Learning from point mutations in a three-helix contact: a minibinder against an NTF2 family protein

The target is a nuclear transport factor 2 family protein from Sneathiella, and the binder is a 94-residue helical minibinder. All structures and changes in binding described here are computed: they reflect a prediction model's view of each interface, not a laboratory measurement. Whether any of these designs really binds is unknown.

Target sequence: MKATPSEETCKQYISFFENLSPETVSDLDQLTTENLYFEDPFNRLQSRSKVIELFSTMFDHLEKPKFSVNTVFWDDEKQSAVLKWEFDATSKKLGAVHIRGVSELLFNENGLIHTHVDYWDSSLYFFEKIPVLGTLIRWIKRPLRLS

Starting binder sequence: MSRRERTREVYAEQNAEYLRNGEEEQVLLFAAGKFFFGYDPEEVEEYLREVLRRAREAGDRELYEKARATLKRVKELFRILERLDRRRRRRRRS

This is the structural model for those sequences.
């Protein structure tokens, strides 16, 4: 036996995100629990249908969004995976957007994802792009970088 | 129900939960994020107006006052962000 249900779901989830489109967002139903918890820097949602809505609205504001998953770390004991990824898109407001991030995924006993938490730096990739605000943010962050 | 209405319901409930938990700054962070994702400021403000409507209907004075105060702060944030964004666009145009 080579792959567990959780490992198989993880592979499918990676493919789902790397091929994400308005027509395929609902495929999340096949990979996740109904009470899916999703968190990123801006959102905390506890419902698969709400998460589908979040992903669907992304296409209203971003052109050609593309996730590229570079590395997968698996923890059999905790039934979890950590994905390192890059995200590229074109924002109508910001122009080219490039984000590096990490996703923590937790699986239930049937191999479905019940928790997805994204970790990425919203100040680095969004807010520092505004000249005055970005300068202030970088100035504030300098002491934290010296530890 | 339209996608716009579903989105409004999702984000109104999310903002309400942030406010109930005393996380007003998370609502401001959410609003700033949506601004840079290209959302219309009026649309984002509507999420908090929906919280106000629901709080009034439920008689939830505490949530109502938190949402009202936070909406004022979000409007101030958007005035600042729109001004800064216009300066950024002018520099790229020239």
């Amino acid at each position: 036996m080579k792959a567990t249900p959780s490992e198989e779901t993880c592979k499918q989830y990676i493919s789902f995100f790397e091929n994400l489109s308005p027509e395929t967002v609902s495929d999340l139903d096949q990979l996740t629990t109904e009470n899916l918890y999703f968190e990123d820097p801006f959102n905390r949602l506890q419902s698969r249908s709400k998460v589908i809505e979040l992903f669907s609205t992304m296409f209203d504001h971003l052109e050609k969004p593309k996730f590229s998953v570079n590395t997968v770390f698996w923890d059999d004991e905790k039934q979890s995976a950590v994905l390192k990824w890059e995200f590229d898109a074109t924002s109508k407001k910001l122009g080219a957007v490039h984000i590096r991030g990490v996703s923590e995924l937790l699986f239930n006993e049937n191999g479905l994802i019940h928790t997805h938490v994204d970790y990425w730096d919203s100040s680095l990739y969004f807010f520092e792009k505004i000249p005055v605000l970005g300068t202030l943010i970088r100035w504030i962050k300098r002491p934290l970088r010296l530890s | 129900m339209s996608r716009r209405e579903r989105t409004r319901e999702v984000y109104a409930e999310q903002n309400a939960e942030y406010l109930r938990n005393g996380e007003e700054e998370q609502v401001l962070l959410f609003a700033a994020g949506k601004f840079f994702f290209g959302y219309d400021p009026e649309e984002v403000e509507e999420y908090l107006r929906e919280v106000l409507r629901r709080a009034r209907e439920a008689g939830d004075r505490e949530l109502y006052e938190k949402a009202r105060a936070t909406l004022k702060r979000v409007k101030e944030l958007f005035r600042i962000l729109e001004r800064l964004d216009r300066r950024r666009r002018r520099r790229r145009r020239s």

In the starting model, three binder helices meet the target. Helix 1 lies along the target's strand residues Asn43 to Leu45 and its helix residues Lys50 to Asp60. Here the binder's Arg3 pairs with Asp60, Arg6 with Glu53, and Val10 and Tyr11 sit against Leu45 and Leu54. Gln14 and Tyr18 hydrogen-bond to the target's backbone around Phe42 and Arg44. Helix 2 supplies the greasy center, with Leu29, Ala32, Phe36 and Phe37 facing the target's Phe42, Leu62, Phe126 and Phe127. Helix 4 closes the far side, where Leu84 meets Ile130 and Val132, and Asp85 pairs with Lys93.

Each variant below carries two mutations and is compared with the template, the best design so far. Because the mutations arrive in pairs, an outcome belongs to the pair unless another variant separates them.

1. In the p.Thr7Arg, p.Arg89Thr variant, the binder's hold on the target is predicted to be weaker, and the template stays. Thr7, on helix 1, hydrogen-bonds to the target's Glu53. Arg7 instead lies against Glu53 and Thr57 and forms a salt bridge with Asp60. On helix 4, Arg89 sits near the target's Lys93, a like charge, while Thr89 makes no steady contact. Asp60 already has a partner in the binder's Arg3, so a second positive charge there may add little.

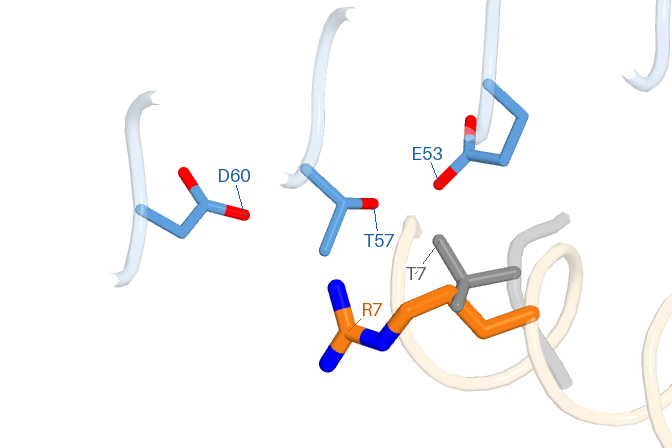
Close-up of p.Thr7Arg, with the old side chain in gray, the new one in orange, and the target's Glu53, Thr57 and Asp60 in blue. Each close-up shows one of several predicted models, with close polar atoms joined by dashes; only those that persist from model to model count as bonds in the text.

2. The p.Glu5Arg, p.Gln14Met variant is set against the template, and its predicted binding is found to be about the same; the template is kept. Residue 5 has no steady target contact before or after. Gln14, on helix 1, hydrogen-bonds to the target's Asn43 and to the backbone of Arg44. Met14 gives up both bonds but rests against Asn43, Arg44 and Leu45. The added nonpolar contact may roughly offset the lost polar ones. The salt bridge between the binder's Asp85 and the target's Lys93 also disappears.

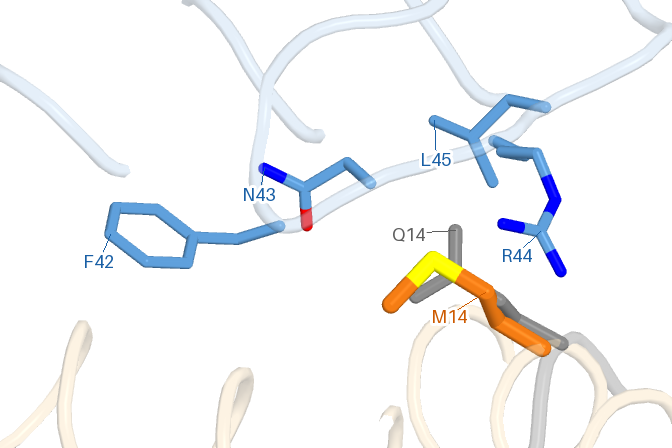
Close-up of p.Gln14Met beside the target's Phe42, Asn43, Arg44 and Leu45.

3. In terms of binding the target, p.Arg3His with p.Leu29Phe presumably makes the binder superior to the template, and this variant becomes the new template. Arg3, near the start of helix 1, has a single salt bridge with the target's Asp60. His3 hydrogen-bonds to both Glu53 and Asp60 and touches Ser56 and Thr57. On helix 2, Phe29 keeps Phe42 but trades Phe127 for Pro41. The binder's Tyr11 also gains a hydrogen bond to Thr57. A smaller polar ring may fit among these helix residues better than a long charged chain, though the pair does not prove it.

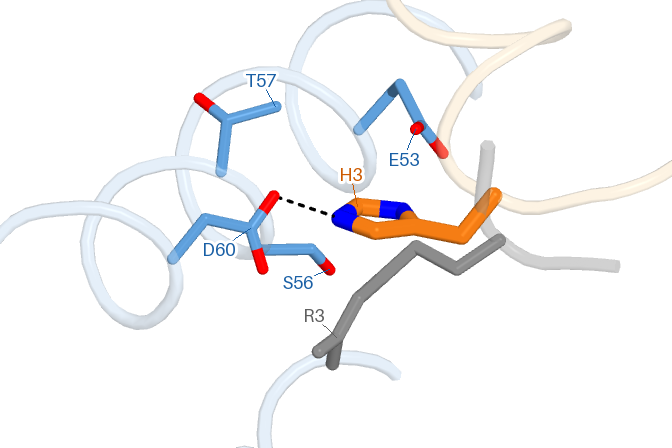
Close-up of p.Arg3His with the target's Glu53, Ser56, Thr57 and Asp60.

4. A change is made to the binder: p.Thr7Leu, p.Tyr39Phe. The predicted outcome for binding is a large decline, so the template stays. Leu7 still touches the target's Glu53 and Thr57, but both of Thr7's hydrogen bonds to Glu53, one from its backbone, are gone. Phe39, in the loop after helix 2, keeps its contact with His61 but loses Tyr39's bonds to Thr57 and Lys93. Neither new side chain can hydrogen-bond, which probably costs something beside such polar neighbors.

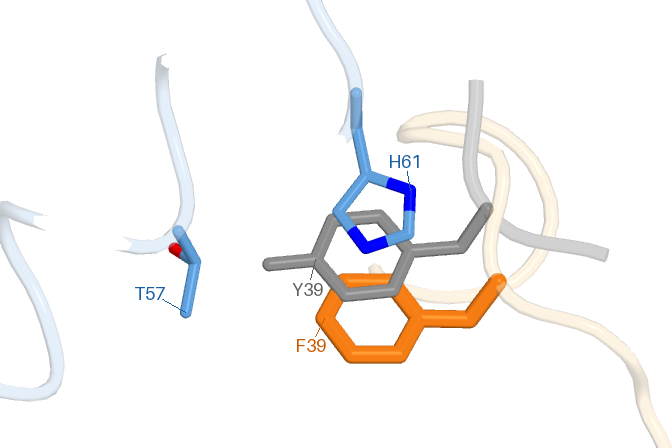
Close-up of p.Tyr39Phe with the target's Thr57 and His61.

5. In the p.Tyr11Phe, p.Phe37Met variant, the binder's hold on the target is predicted to be stronger, and the variant becomes the template. On helix 1, Tyr11 touches the target's Leu54 and hydrogen-bonds to Thr57; Phe11 drops that bond and rests against both residues. On helix 2, Phe37 touches Phe42, Leu62 and Trp120, whereas Met37 meets Phe126. Several contacts are lost overall, including a salt bridge from the binder's Glu25 to Lys141, so the contact list does not account for the gain. It does suggest that the hydroxyl of Tyr11 is dispensable.

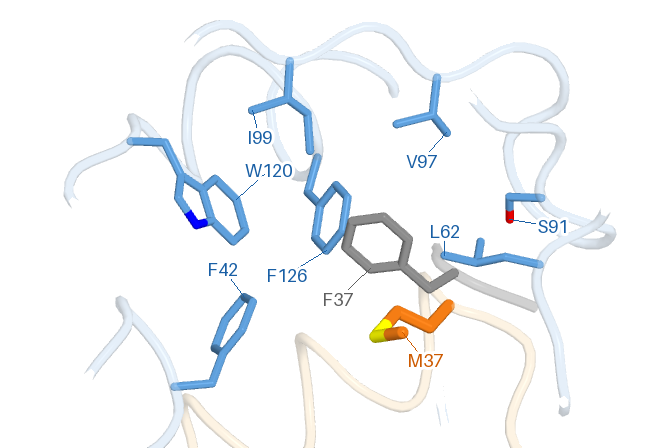
Close-up of p.Phe37Met among target residues including Phe42, Leu62, Trp120 and Phe126.

6. The p.Arg6Thr, p.Phe29Leu variant is set against the template, and its binding to the target is predicted to be inferior; the template is unchanged. Arg6, on helix 1, lies along the target's Glu53 and forms a salt bridge with it, while Thr6 makes only marginal contact. Leu29 gives up Pro41 but keeps Phe42 and Phe127. The binder's Thr7 gains hydrogen bonds to Glu53, evidently without making up the difference. Losing the positive charge opposite Glu53 is a likely contributor.

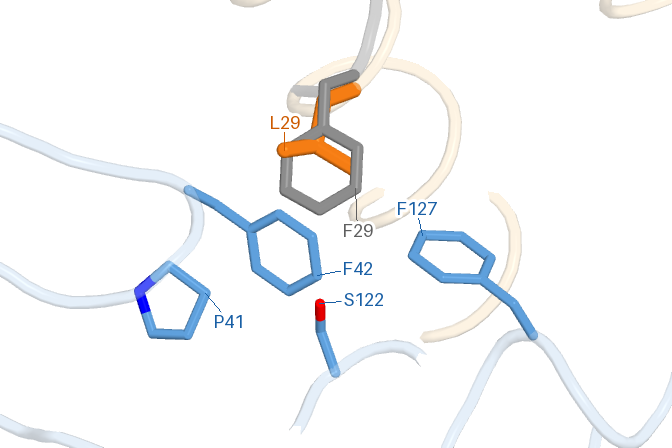
Close-up of p.Phe29Leu with the target's Pro41, Phe42, Ser122 and Phe127.

7. In terms of binding the target, p.Met37Arg with p.Tyr39Arg presumably makes the binder far inferior to the template, which is retained. Before the change, Met37 sits against the target's Phe126, and Tyr39 against His61. With two arginines the model no longer places the binder reliably, so no new contacts can be read. A charged side chain is a poor match for the nonpolar surface at Phe126, which may be part of the problem.

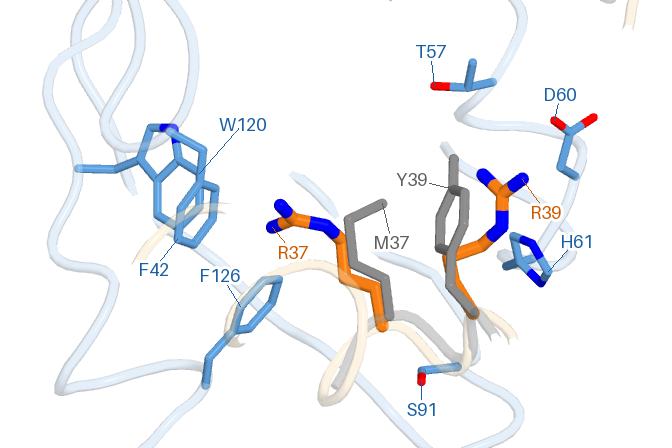
Close-up of p.Met37Arg and p.Tyr39Arg, laid onto the earlier design's pose, near the target's Phe42, His61, Trp120 and Phe126.

8. A change is made to the binder: p.Phe29Leu, p.Phe36Met. The predicted outcome for binding is an improvement, and this variant becomes the template. Leu29 again loses the target's Pro41 and keeps Phe42 and Phe127. Nearby on helix 2, Phe36 touches Leu94, Phe127 and Ile130; Met36 keeps all three and adds Phe126. The binder's Leu28 also reaches Ile140. A flexible nonpolar chain may suit this greasy patch well. The same change at position 29 appears in the weaker variant 6, so the partner mutation clearly matters.

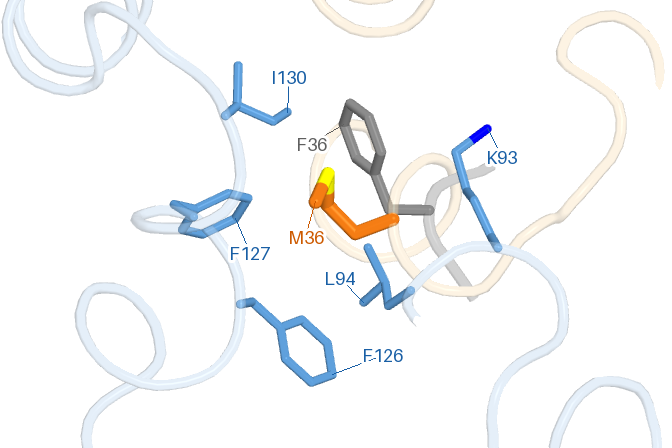
Close-up of p.Phe36Met with the target's Lys93, Leu94, Phe126, Phe127 and Ile130.

9. In the p.Gln26Met, p.Leu29Asn variant, the binder's hold on the target is predicted to be weaker, and the template stays. Gln26, at the start of helix 2, hydrogen-bonds to the backbone of the target's Pro41; Met26 instead touches Asn43 and Arg44. Asn29 keeps Phe42 but loses Phe127. The whole binder shifts, bringing Gln14 and Glu17 to Lys50 but pulling Gln14 off Asn43. A polar Asn is probably a poor partner for the phenylalanines Leu29 touches.

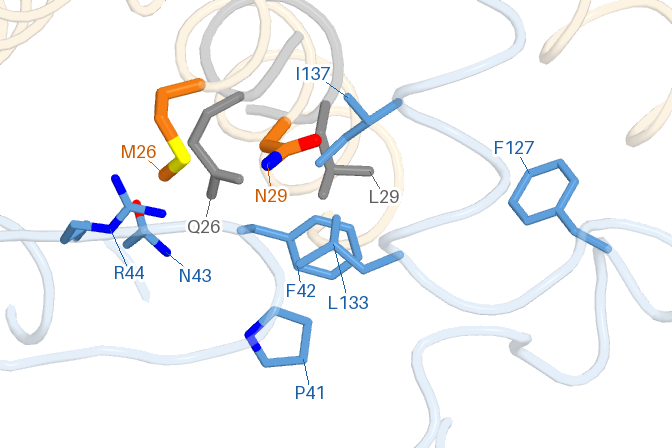
Close-up of p.Leu29Asn and p.Gln26Met near the target's Pro41, Phe42, Asn43, Arg44 and Phe127.

10. The p.His3Arg, p.Gln26Val variant is set against the template, and its binding to the target is predicted to be far inferior; the template is kept. Arg3 replaces the hydrogen bond from His3 to the target's Asp60 with a salt bridge, and still touches Ser56. Val26 has no steady contact, so the bond to Pro41's backbone is lost. Valine's side chain cannot hydrogen-bond, which may explain part of the decline. The regained salt bridge does not prevent it.

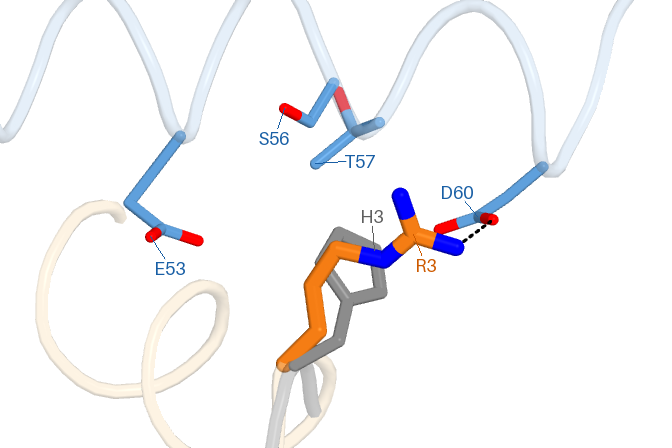
Close-up of p.His3Arg with the target's Glu53, Ser56, Thr57 and Asp60.

11. In terms of binding the target, p.Arg6His with p.Tyr39His presumably makes the binder inferior to the template, which remains in place. His6 still touches the target's Glu53 but has no salt bridge to it. His39 keeps its contact with His61 and adds a hydrogen bond. The binder's His3 and Thr7 gain bonds to Glu53, while His3 moves off Ser56 and Asp60. The lost charge pairing at Glu53 may outweigh these gains.

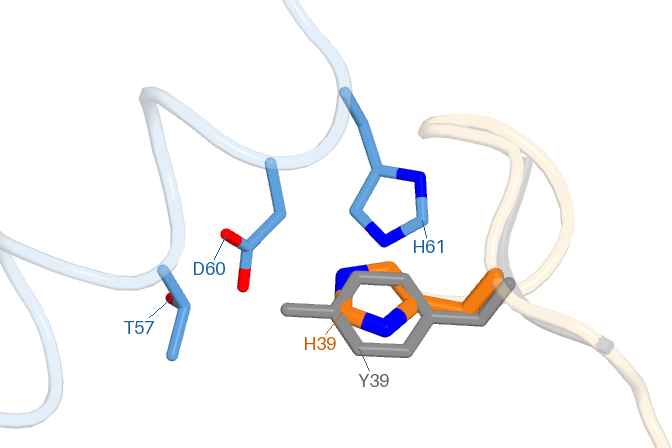
Close-up of p.Tyr39His with the target's Thr57, Asp60 and His61.

12. A change is made to the binder: p.His3Arg, p.Tyr18Leu. The predicted outcome for binding is a large decline, and the template stays. Arg3 again forms a salt bridge with the target's Asp60, along with a bond to the backbone of Ser56. Tyr18, late in helix 1, hydrogen-bonds to the backbone of Phe42 and Arg44; Leu18 only grazes Arg44. Leucine cannot replace those hydrogen bonds, a plausible part of the loss.

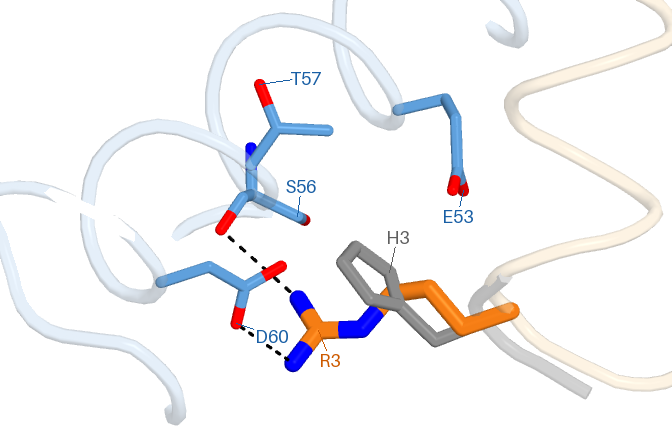
Close-up of p.His3Arg, here paired with p.Tyr18Leu, with the target's Glu53, Ser56, Thr57 and Asp60.

13. In the p.Arg6Lys, p.Gln14Leu variant, the binder's hold on the target is predicted to be much weaker, so the template is retained. Lys6 keeps the positive charge and touches the target's Glu53, but the model shows no salt bridge. Leu14 contacts Asn43, Arg44 and Leu45 while losing Gln14's hydrogen bonds. Met14 loses the same bonds in variant 2 without a clear penalty, so their absence alone may not explain this result.

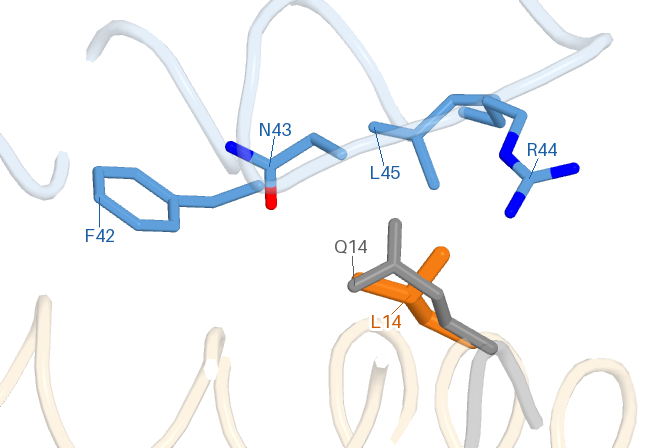
Close-up of p.Gln14Leu with the target's Phe42, Asn43, Arg44 and Leu45.

14. The p.Tyr18Val, p.Ala32Phe variant is set against the template, and its binding to the target is predicted to be far inferior; the template is unchanged. Val18 makes no steady contact, so the backbone bonds to Phe42 and Arg44 vanish again. In the middle of helix 2, small Ala32 touches the target's Phe127, whereas Phe32 reaches Phe126, Leu133, Leu136 and Ile140. Meanwhile the binder's Leu29 and Met36 both lose Phe127. The larger ring probably crowds its neighbors, though the loss of Tyr18 is tested at the same time.

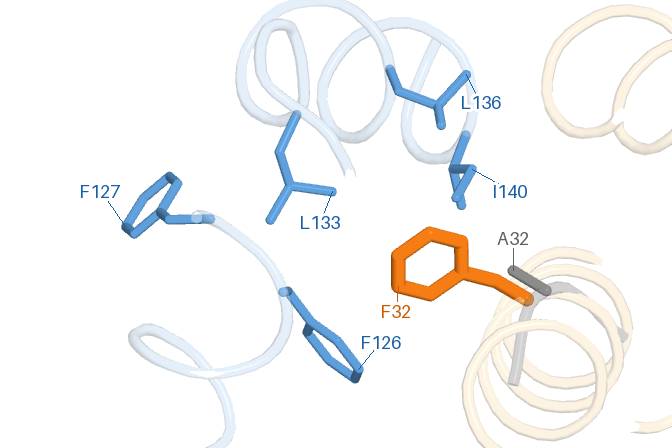
Close-up of p.Ala32Phe with the target's Phe126, Phe127, Leu133, Leu136 and Ile140.

15. In terms of binding the target, p.Gln14Thr with p.Gly38Asp presumably makes the binder far inferior to the template, which stays. Thr14 has only slight contact with the target's Arg44, Leu45 and Lys50, and both of Gln14's hydrogen bonds go. Asp38, in the loop after helix 2, gains bonds to His61 and Lys92 and sits against Lys93. Thr14 may simply be too short to do Gln14's work, and the new loop contacts do not compensate.

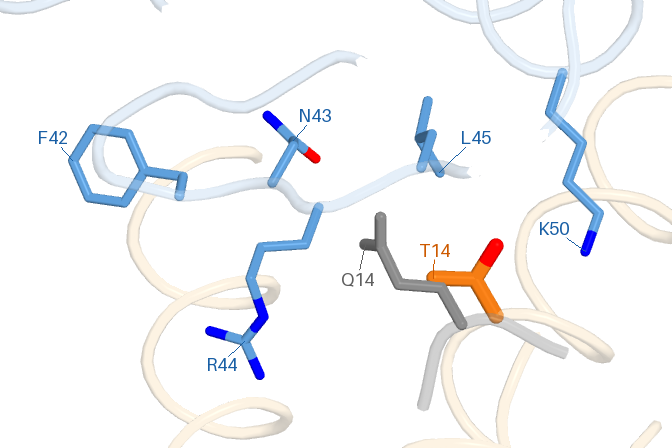
Close-up of p.Gln14Thr with the target's Phe42, Asn43, Arg44, Leu45 and Lys50.

16. A change is made to the binder: p.Tyr39Leu, p.Leu84Phe. The predicted outcome for binding is a decline, and the template is kept. Leu39 still touches the target's His61, and Phe84, on helix 4, still touches Ile130 and Val132. The binder's Glu13 and Glu25 even gain salt bridges to Lys50 and Lys141, while His3 loses its contact with Asp60. These contacts do not explain the result.

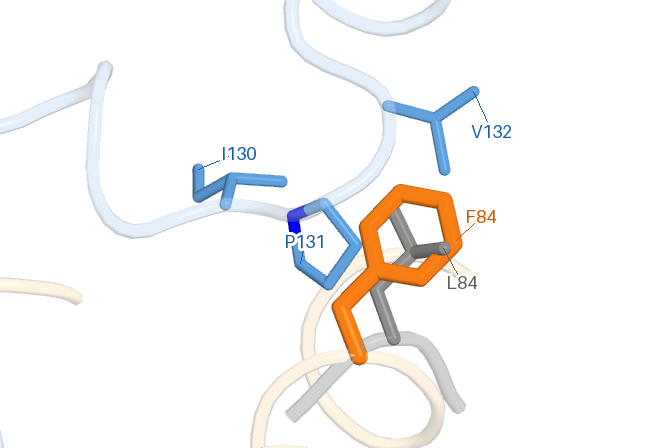
Close-up of p.Leu84Phe with the target's Ile130, Pro131 and Val132.

17. In the p.Gln14Tyr, p.Arg91Trp variant, the binder's hold on the target is predicted to be much weaker, and the template stays. Tyr14 leaves the target's Asn43 and Arg44 for Leu45, Lys50 and Leu54, bonding to the backbone of the last two. Arg91, near the end of helix 4, has only slight contact with Pro131, and Trp91 has none. The binder's Val10 loses Leu45, and His3 loses Ser56. The bulk of Tyr14 may disturb its helix 1 neighbors.

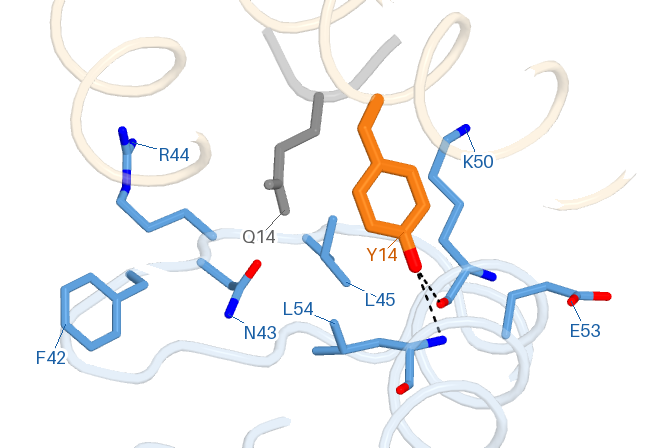
Close-up of p.Gln14Tyr with target residues including Asn43, Arg44, Leu45, Lys50 and Leu54.

The best design overall is therefore the template set by variant 8. It differs from the start by p.Arg3His, p.Tyr11Phe, p.Phe36Met and p.Phe37Met, with position 29 back to leucine, and its predicted binding is far better than the starting design's.

Final binder sequence: MSHRERTREVFAEQNAEYLRNGEEEQVLLFAAGKFMMGYDPEEVEEYLREVLRRAREAGDRELYEKARATLKRVKELFRILERLDRRRRRRRRS

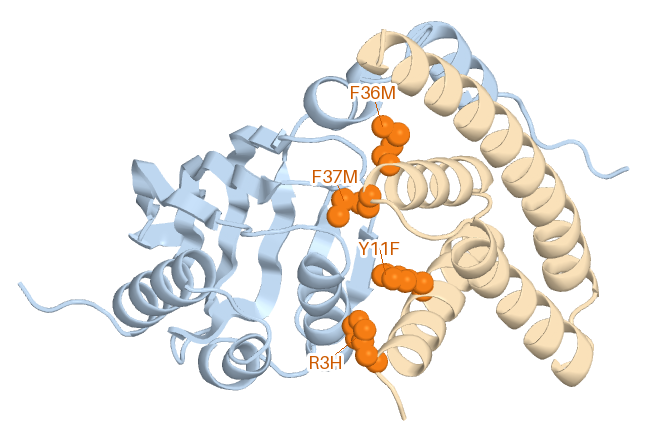
The whole final complex, with the target in pale blue, the binder in pale orange, and the side chains that differ from the start as orange spheres.

What does this target want from a binder? Along its Glu53 to Asp60 helix, the predictions favor polar side chains that match its acidic residues. Histidine at position 3 is preferred: it arrives with a gain, and both returns to arginine come with large declines, though always alongside another mutation. Arginine at position 6, paired with Glu53, outlasts threonine, histidine and lysine. Threonine at position 7 outlasts arginine and leucine. Between them and the strand, nonpolar Val10 and Phe11 cover Leu45 and Leu54.

At the target's Phe42 to Arg44 edge, the predictions favor side chains that hydrogen-bond to exposed backbone: Gln14, Tyr18 and Gln26. No replacement at these positions improves the design, although methionine at 14 comes out even in the starting background.

Against Phe42, Phe126, Phe127 and Ile130, the center of helix 2 calls for nonpolar side chains. Methionine at 36 and 37 belongs to improved variants. Leucine and phenylalanine at 29 each appear in a gain, so the choice between them is unsettled, while asparagine there accompanies a loss. Ala32 is best left small, on the evidence of one paired variant.

Tyr39 beside His61 survives four different replacements, each tested with a partner, and Leu84 against Ile130 and Val132 survives one.

The predictions advise against arginine facing the phenylalanine patch, oversized rings at tight positions, and nonpolar replacements for side chains that bond to backbone. They also caution against counting contacts: several declining variants gain salt bridges or hydrogen bonds, and one improving variant loses them. Since every variant carries two mutations, testing these positions singly would be the natural next step.